The surface this binder covers is an exposed β-strand edge and a neighboring helix on a bacterial BFN domain-containing protein. The binder is a 67-residue miniprotein with three helices and a C-terminal strand. All structures and binding effects described here come from computation, and none has been measured in an experiment.

The target sequence, possibly one domain of the full protein, is: MVVEAELFEIRINEVEAEQLIILVEKGGDRRLPIVIGLCEANAIQIHVHGVLPPRPLTHDLLSNTIASLGGVIERIVVSDLREGTYYAELIVRQNGEEVAIDARPSDAVALAVRAGCPIFIEEAVLDKSQVEGL

The starting binder is: NLYAVFQAIKYYLENGIEDPDEVLREFIKEYAPIEPSLGDLSDEDIKKFKSMVSELRKNGSLVLWRR

Modelled complex:
């Protein structure tokens, strides 16, 4: 069972390597903070601020590559939480087939904002994050 | 580039350079030789940089973007 979510916030912390994105449940109050790298935070923030670099950056190139090969990113799913690590999938439709591609949540979100596709979270991940995040 | 800026700010704060004006001067001194655009910072860029230093120092975090 999945819940639709949106990117709510990108935060840089003084503590080393603890940059965050915060996803928020659509139509609800549940939030999912995910620790990401500073480079990934930058890739996301550039796009959401409407910055158009003169040359495609890595996530622009990746998005363009998927599209040029006939794929459409239909959604991303934060699919699992294991030992403090979040997992995600890109759900790409190609030639009428749905392909699930393993991705870091940071990269999945960077592609989702570029594609304008919905973001989902598995309900079990929200449940686990309440127990394991404490 | 934003990545380099944040890493530099964190380094200076961790090493006791906490005044936003001093952080900016140290940043320019260290990076201007390899990033010439730092010689042409606008007043708006300077203000934004100092604001980032102050917010990070005060809160331990900086909100880059919020819906």

In the starting model, the binder's strand pairs with the target's through backbone hydrogen bonds, joining binder G60, L62, L64, W65 and R67 to the stretch from target F8 to E14. The binder's first helix leans on target I12, E14 and L38. Each round makes one or more replacements in the current lead, the best design so far, and is judged against it.

What does L2Q/S61L do to the starting design? Binder L2, in the first helix, only grazes target Q45, while S61, at the start of the strand, rests on target R11. The pair is a predicted loss and is set aside. No reliable pose emerges, and the effects of the two replacements cannot be separated.

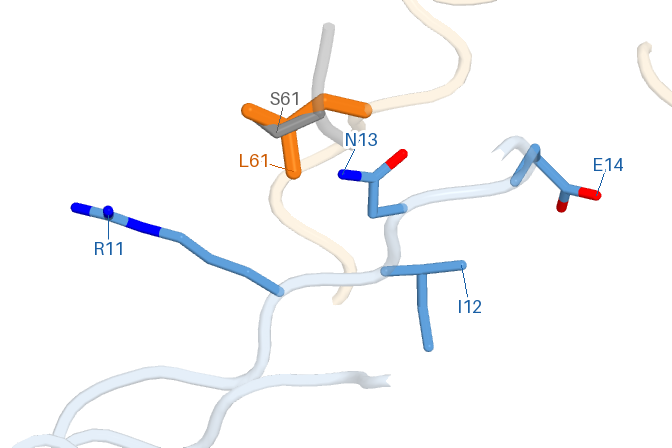
S61L is shown near target R11, I12, N13 and E14, with the old side chain gray, the new one orange and target residues blue. Each close-up shows one of several predicted models, with close polar atoms joined by dashes; a bond that most other predictions lack is treated as absent in the text.

How does L64Y fare? Binder L64, in the strand, lies against target I10 and I12, and its backbone hydrogen-bonds to I10 and H49. Tyrosine is predicted to destabilize the complex, so leucine stays. The binding mode becomes uncertain, perhaps because this nonpolar patch suits leucine's shape better than a rigid ring with a polar tip.

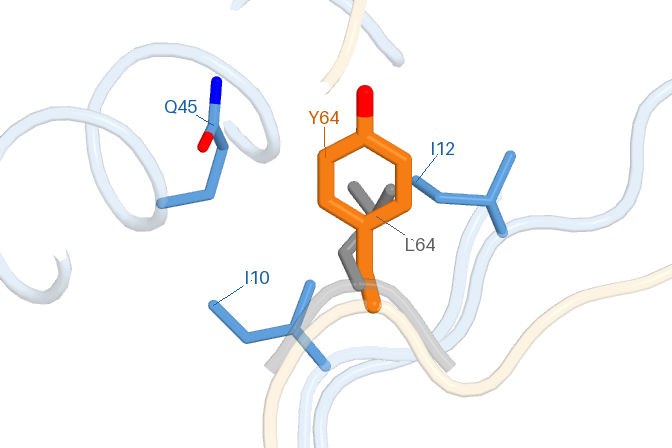
L64Y is shown with target I10, I12 and Q45.

What follows from Q7S, which shortens a first-helix side chain resting on target L38? Predicted binding is essentially unchanged, and the current lead stands. Serine hardly reaches L38, but binder K10 gains hydrogen bonds to the backbone of target N13 and E16, and binder L13 meets target E14. These changes may offset each other.

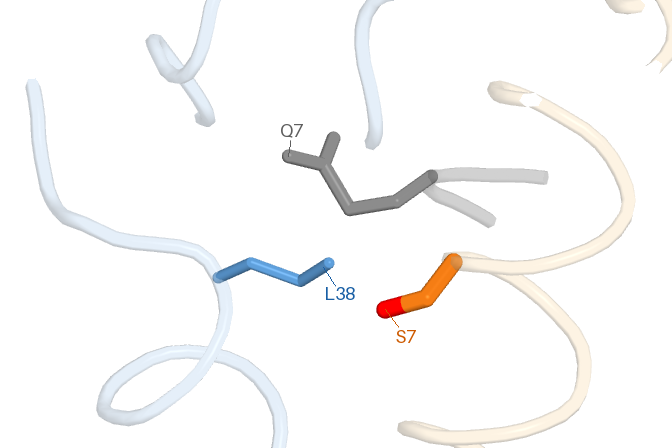
Q7S is shown beside target L38.

What is the effect of L56H/L62V? Binder L56, in the third helix, touches target E14, and L62 pairs its backbone with target I12. The variant is a poorer predicted binder, with no dependable pose, and is dropped. Valine can make the same backbone bonds, so its shorter reach or histidine's polarity may be responsible.

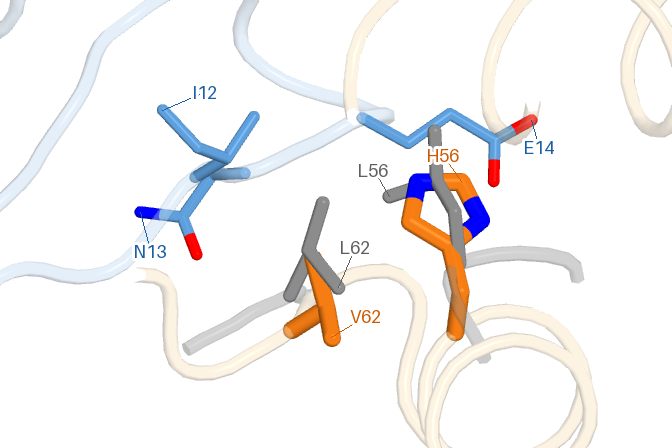
L56H and L62V are shown near target I12, N13 and E14.

How does the strand respond to W65H? Binder W65 contacts target L7, F8, E9, I10, V48 and H49, and shares a backbone hydrogen bond with I10. The replacement is computed to be unfavorable and is not kept. The binder cannot be placed with confidence, and histidine is probably too small and polar to bridge the target's strand and helix as tryptophan does.

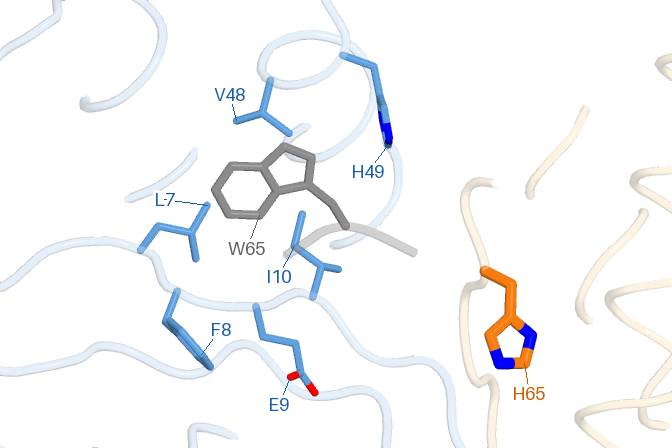
W65H is overlaid on the earlier pose among target L7, F8, E9, I10, V48 and H49.

What about L64T, which puts a small, β-branched residue where leucine meets target I10 and I12? This is a predicted loss, and leucine is retained. The pose is uncertain even though threonine generally suits strands. Together with the tyrosine result, this suggests that both leucine's size and its nonpolar character matter.

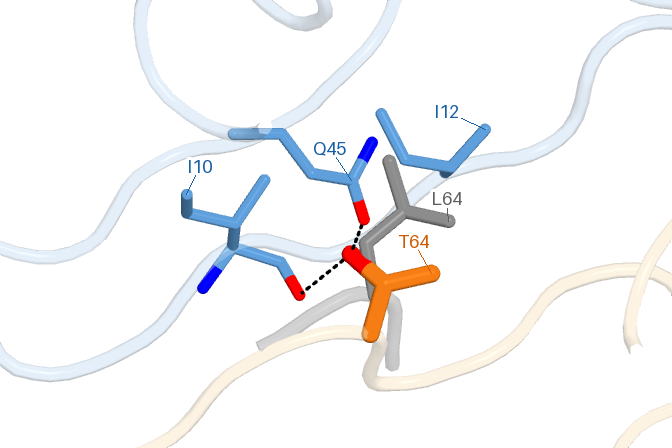
L64T is shown with target I10, I12 and Q45.

What happens with A32G/S54D? Binder A32 is in the second helix and S54 in the third, and neither makes lasting contact with the target. The result is a large predicted gain, and this design becomes the current lead.

The new residues make no lasting contact either, but the pose shifts. Binder Y3 leaves target L38 for I46, V51 and P53, and binder F6 leaves target I12. In this pose, binder Q7 hydrogen-bonds to target N42 and binder E35 touches target P54. The replacements may act indirectly, by changing how the helices settle, but the contacts do not show how or which one matters.

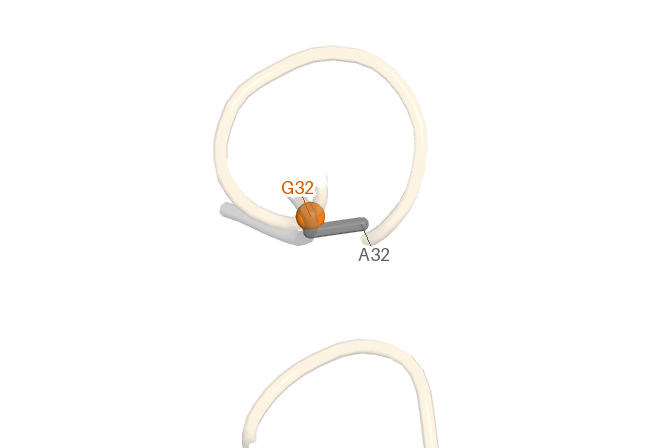
A32G is shown with the old binder overlaid on the new pose and no target residue near enough to draw.

Where does E35I/R66Q take the design? Binder E35, in a loop, lies against target P54. Binder R66, in the strand, touches target F8 and forms a salt bridge with E9, though it is also near the positive R11. The pair is computed to be strongly unfavorable and is discarded. No trustworthy pose remains. Losing the salt bridge, altering the loop, or both could account for this.

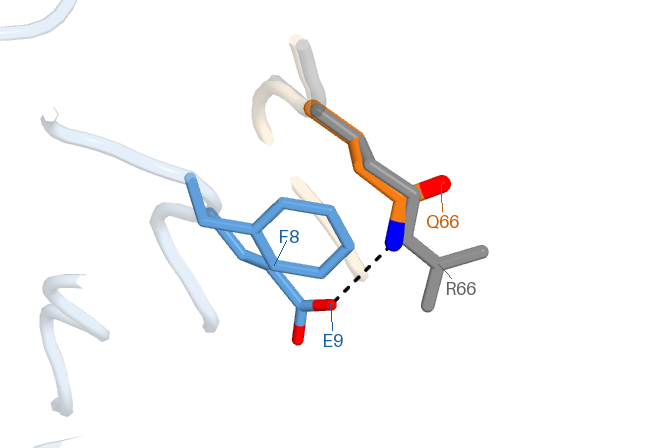
R66Q is shown beside target F8 and E9.

What comes of L62K? In the current lead, binder L62 both nestles against target I12 and pairs with its backbone. Lysine brings a large predicted loss and is not adopted. The binding mode is unresolved, plausibly because a charged side chain is a poor partner for the nonpolar I12.

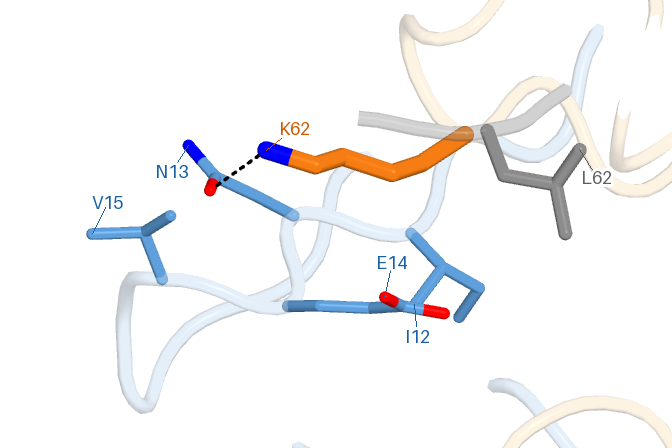
L62K is shown near target I12, N13, E14 and V15.

How does Q7P/E35D compare, given that binder Q7 hydrogen-bonds to target N42 and binder E35 touches target P54? It is a much poorer predicted binder, so the current lead holds. Proline only brushes L38 and N42, and aspartate has no stable contact. Binder F6 moves from target H49 to I12, L38 and N42, while binder Y3 loses target P53 and binder Y12 loses its hydrogen bond to target E14. Proline may distort the first helix, and aspartate may be too short to reach P54.

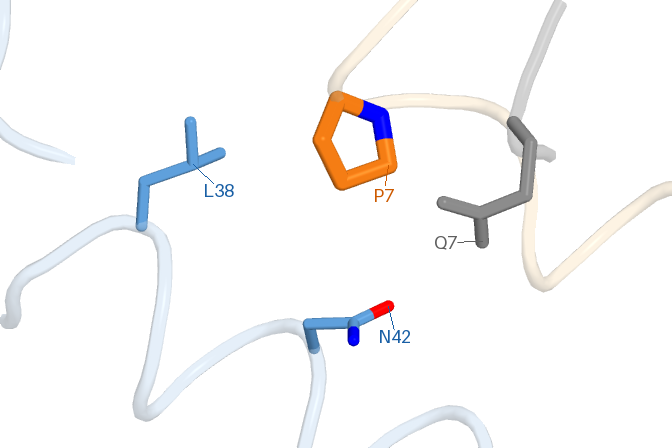
Q7P is shown near target L38 and N42, with the old binder overlaid on the new pose.

And Q7L/E35R, at the same two positions facing target N42 and P54? This pair is predicted to destabilize the complex and is left behind. Neither new side chain holds a target contact. Binder Y3 loses target I46 and V51, binder F6 trades target Q45 for L38 and N42, and binder L2 picks up target H49. Leucine cannot make glutamine's hydrogen bond, which may contribute alongside the loop's charge reversal.

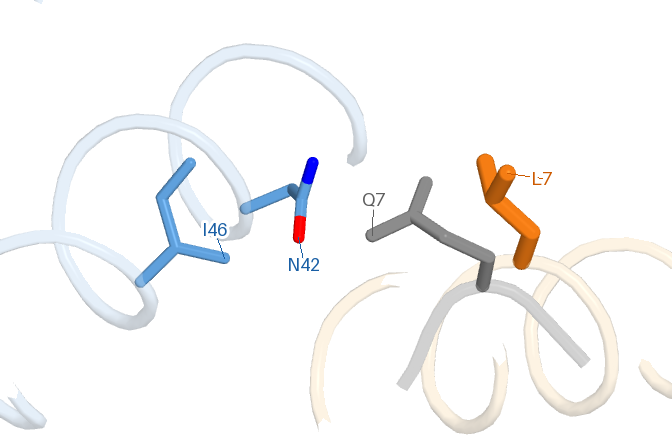
Q7L is shown with target N42 and I46.

What does S61H do, where the binder's serine sits against target R11 and N13? It gives a predicted loss, and serine stays. Histidine touches the same two residues, so the contacts do not explain the result. A small side chain may simply fit here more easily.

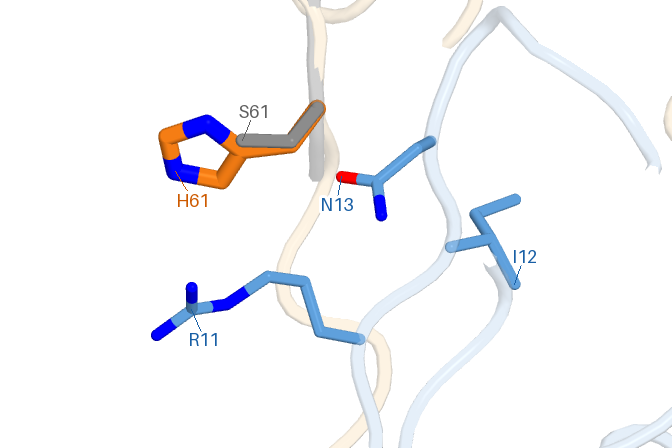
S61H is shown beside target R11, I12 and N13.

How do Q7S/L64Y behave together? Binder Q7 bonds to target N42, while binder L64 contacts target I10, I12 and Q45 and makes backbone bonds to I10 and H49. The combination is predicted to destabilize the complex greatly and is rejected. It has no reliable pose. Tyrosine is a likely contributor, given its earlier result, but serine now removes a hydrogen bond that the starting design lacked.

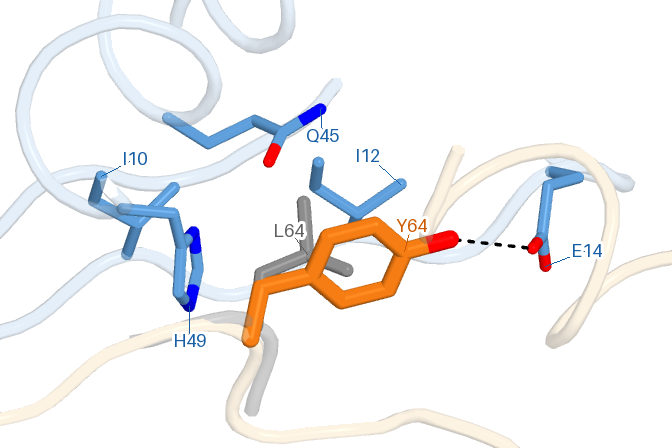
L64Y is shown among target I10, I12, E14, Q45 and H49.

What happens when E35H alone changes the loop residue touching target P54? The replacement is computed to be strongly unfavorable, and glutamate is kept. The binder's placement becomes uncertain. Glutamate's combination of length and charge may matter, although one contact with a proline hardly explains so large an effect.

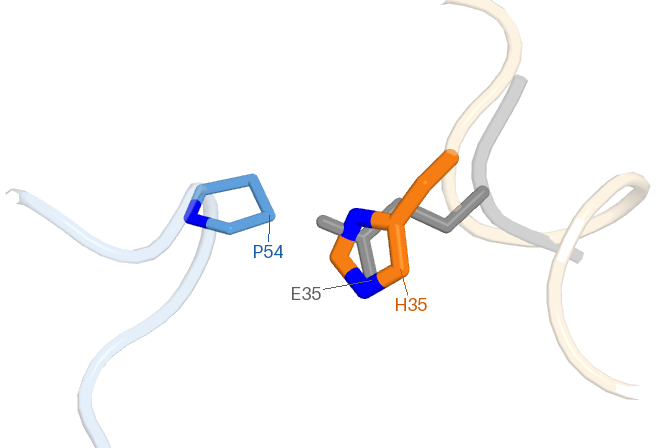
E35H is overlaid on the earlier pose beside target P54.

What results from S37A/W65Y? Binder S37, in a loop, has no persistent target contact, whereas W65 lies against target L7, F8, I10, V48 and H49. The variant is a poorer predicted binder and is not carried forward. Tyrosine keeps those partners and the backbone bond to I10, and alanine skims target P54. Binder E35 loses P54, while binder Y12 gains packing against target E14. The smaller ring may fill its site less fully, or the loop may be disturbed.

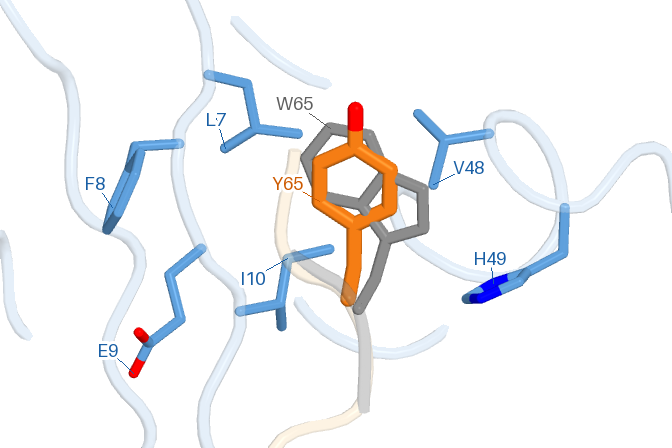
W65Y is shown among target L7, F8, E9, I10, V48 and H49.

How does K10F fare, where the binder's first-helix lysine rests on target L38 and C39? It is predicted to stabilize the complex and joins the current lead. Phenylalanine contacts target I12, L38, A41, N42 and Q45. Binder F6 gains target V51 and binder Y12 settles against target E14, though binder L64 loses its packing with target I10. The ring probably fills a partly nonpolar hollow between the target's strand and helix, where a charge would be costly to bury.

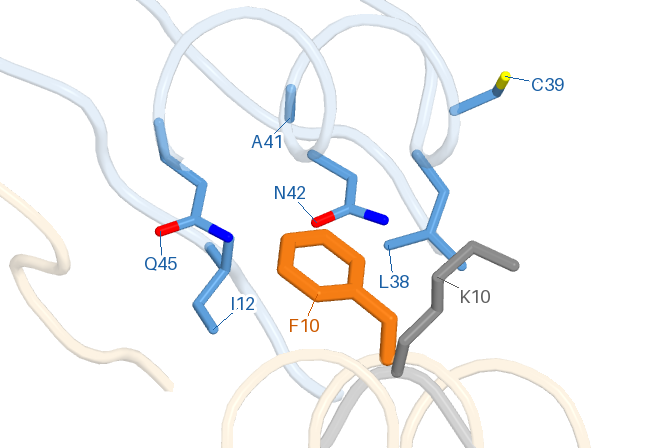
K10F is shown among target I12, L38, C39, A41, N42 and Q45.

What is the effect of F10N/S61E? Binder F10 spans target I12, L38, A41, N42 and Q45, and binder S61 touches target R11 and N13. The outcome is a large predicted loss, leaving the current lead in place. Asparagine contacts only target E14, and glutamate keeps only R11. Binder F6 loses target V51 and binder E35 loses target P54, although binder L64 regains target I10. Emptying the hollow is a plausible cause, but the larger side chain at position 61 may share the blame.

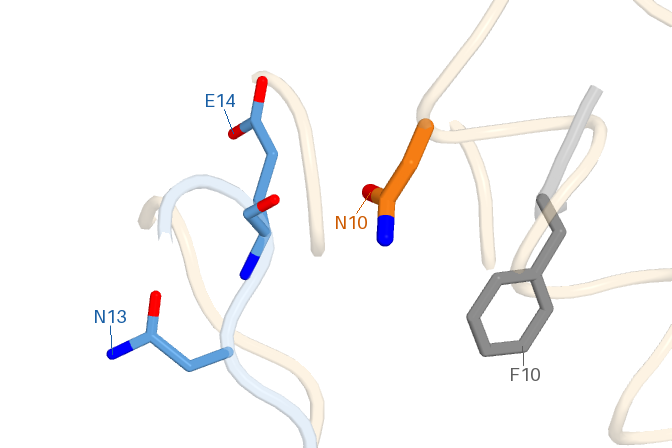
F10N is shown near target N13 and E14, with the old binder overlaid on the new pose.

The best design overall carries K10F/A32G/S54D. It is a far better predicted binder than the start, and its interface is modelled with confidence.

Its sequence is: NLYAVFQAIFYYLENGIEDPDEVLREFIKEYGPIEPSLGDLSDEDIKKFKSMVDELRKNGSLVLWRR

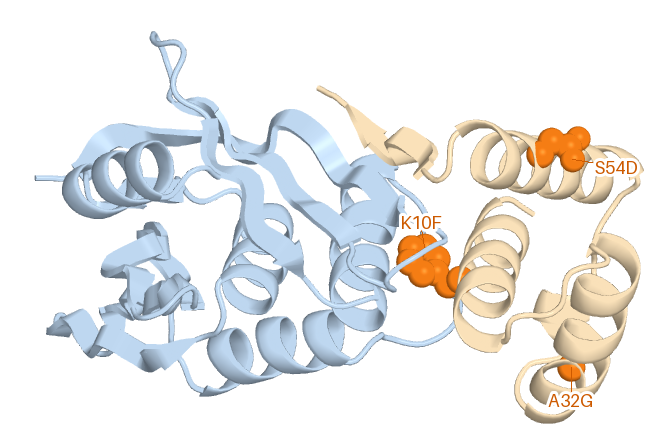
The final complex is shown with the target pale blue, the binder pale orange and the side chains that differ from the start as orange spheres.

Against this target, the predictions favor a binder strand that pairs with the exposed edge from F8 to E14. On that strand they favor a small serine at 61, leucines at 62 and 64 against target I12, and tryptophan at 65 reaching across to target V48 and H49. Binder R66 and R67 add salt bridges to target E9 and E6, though neither is tested alone.

In the binder's first helix, the predictions favor a nonpolar ring at 10, between target I12 and L38. Binder Y3 and F6 cover the area around target I46 and V51, and binder Q7 hydrogen-bonds to target N42. Glutamate is preferred at binder position 35, beside target P54, and G32 and D54 are favored as a pair despite making no lasting contact.

The changes to avoid, by these predictions, are lysine at 62, tyrosine or threonine at 64, a smaller ring at 65, and histidine at 35 or 61. Proline at 7 and asparagine at 10 also look unfavorable, although that evidence comes only from paired replacements.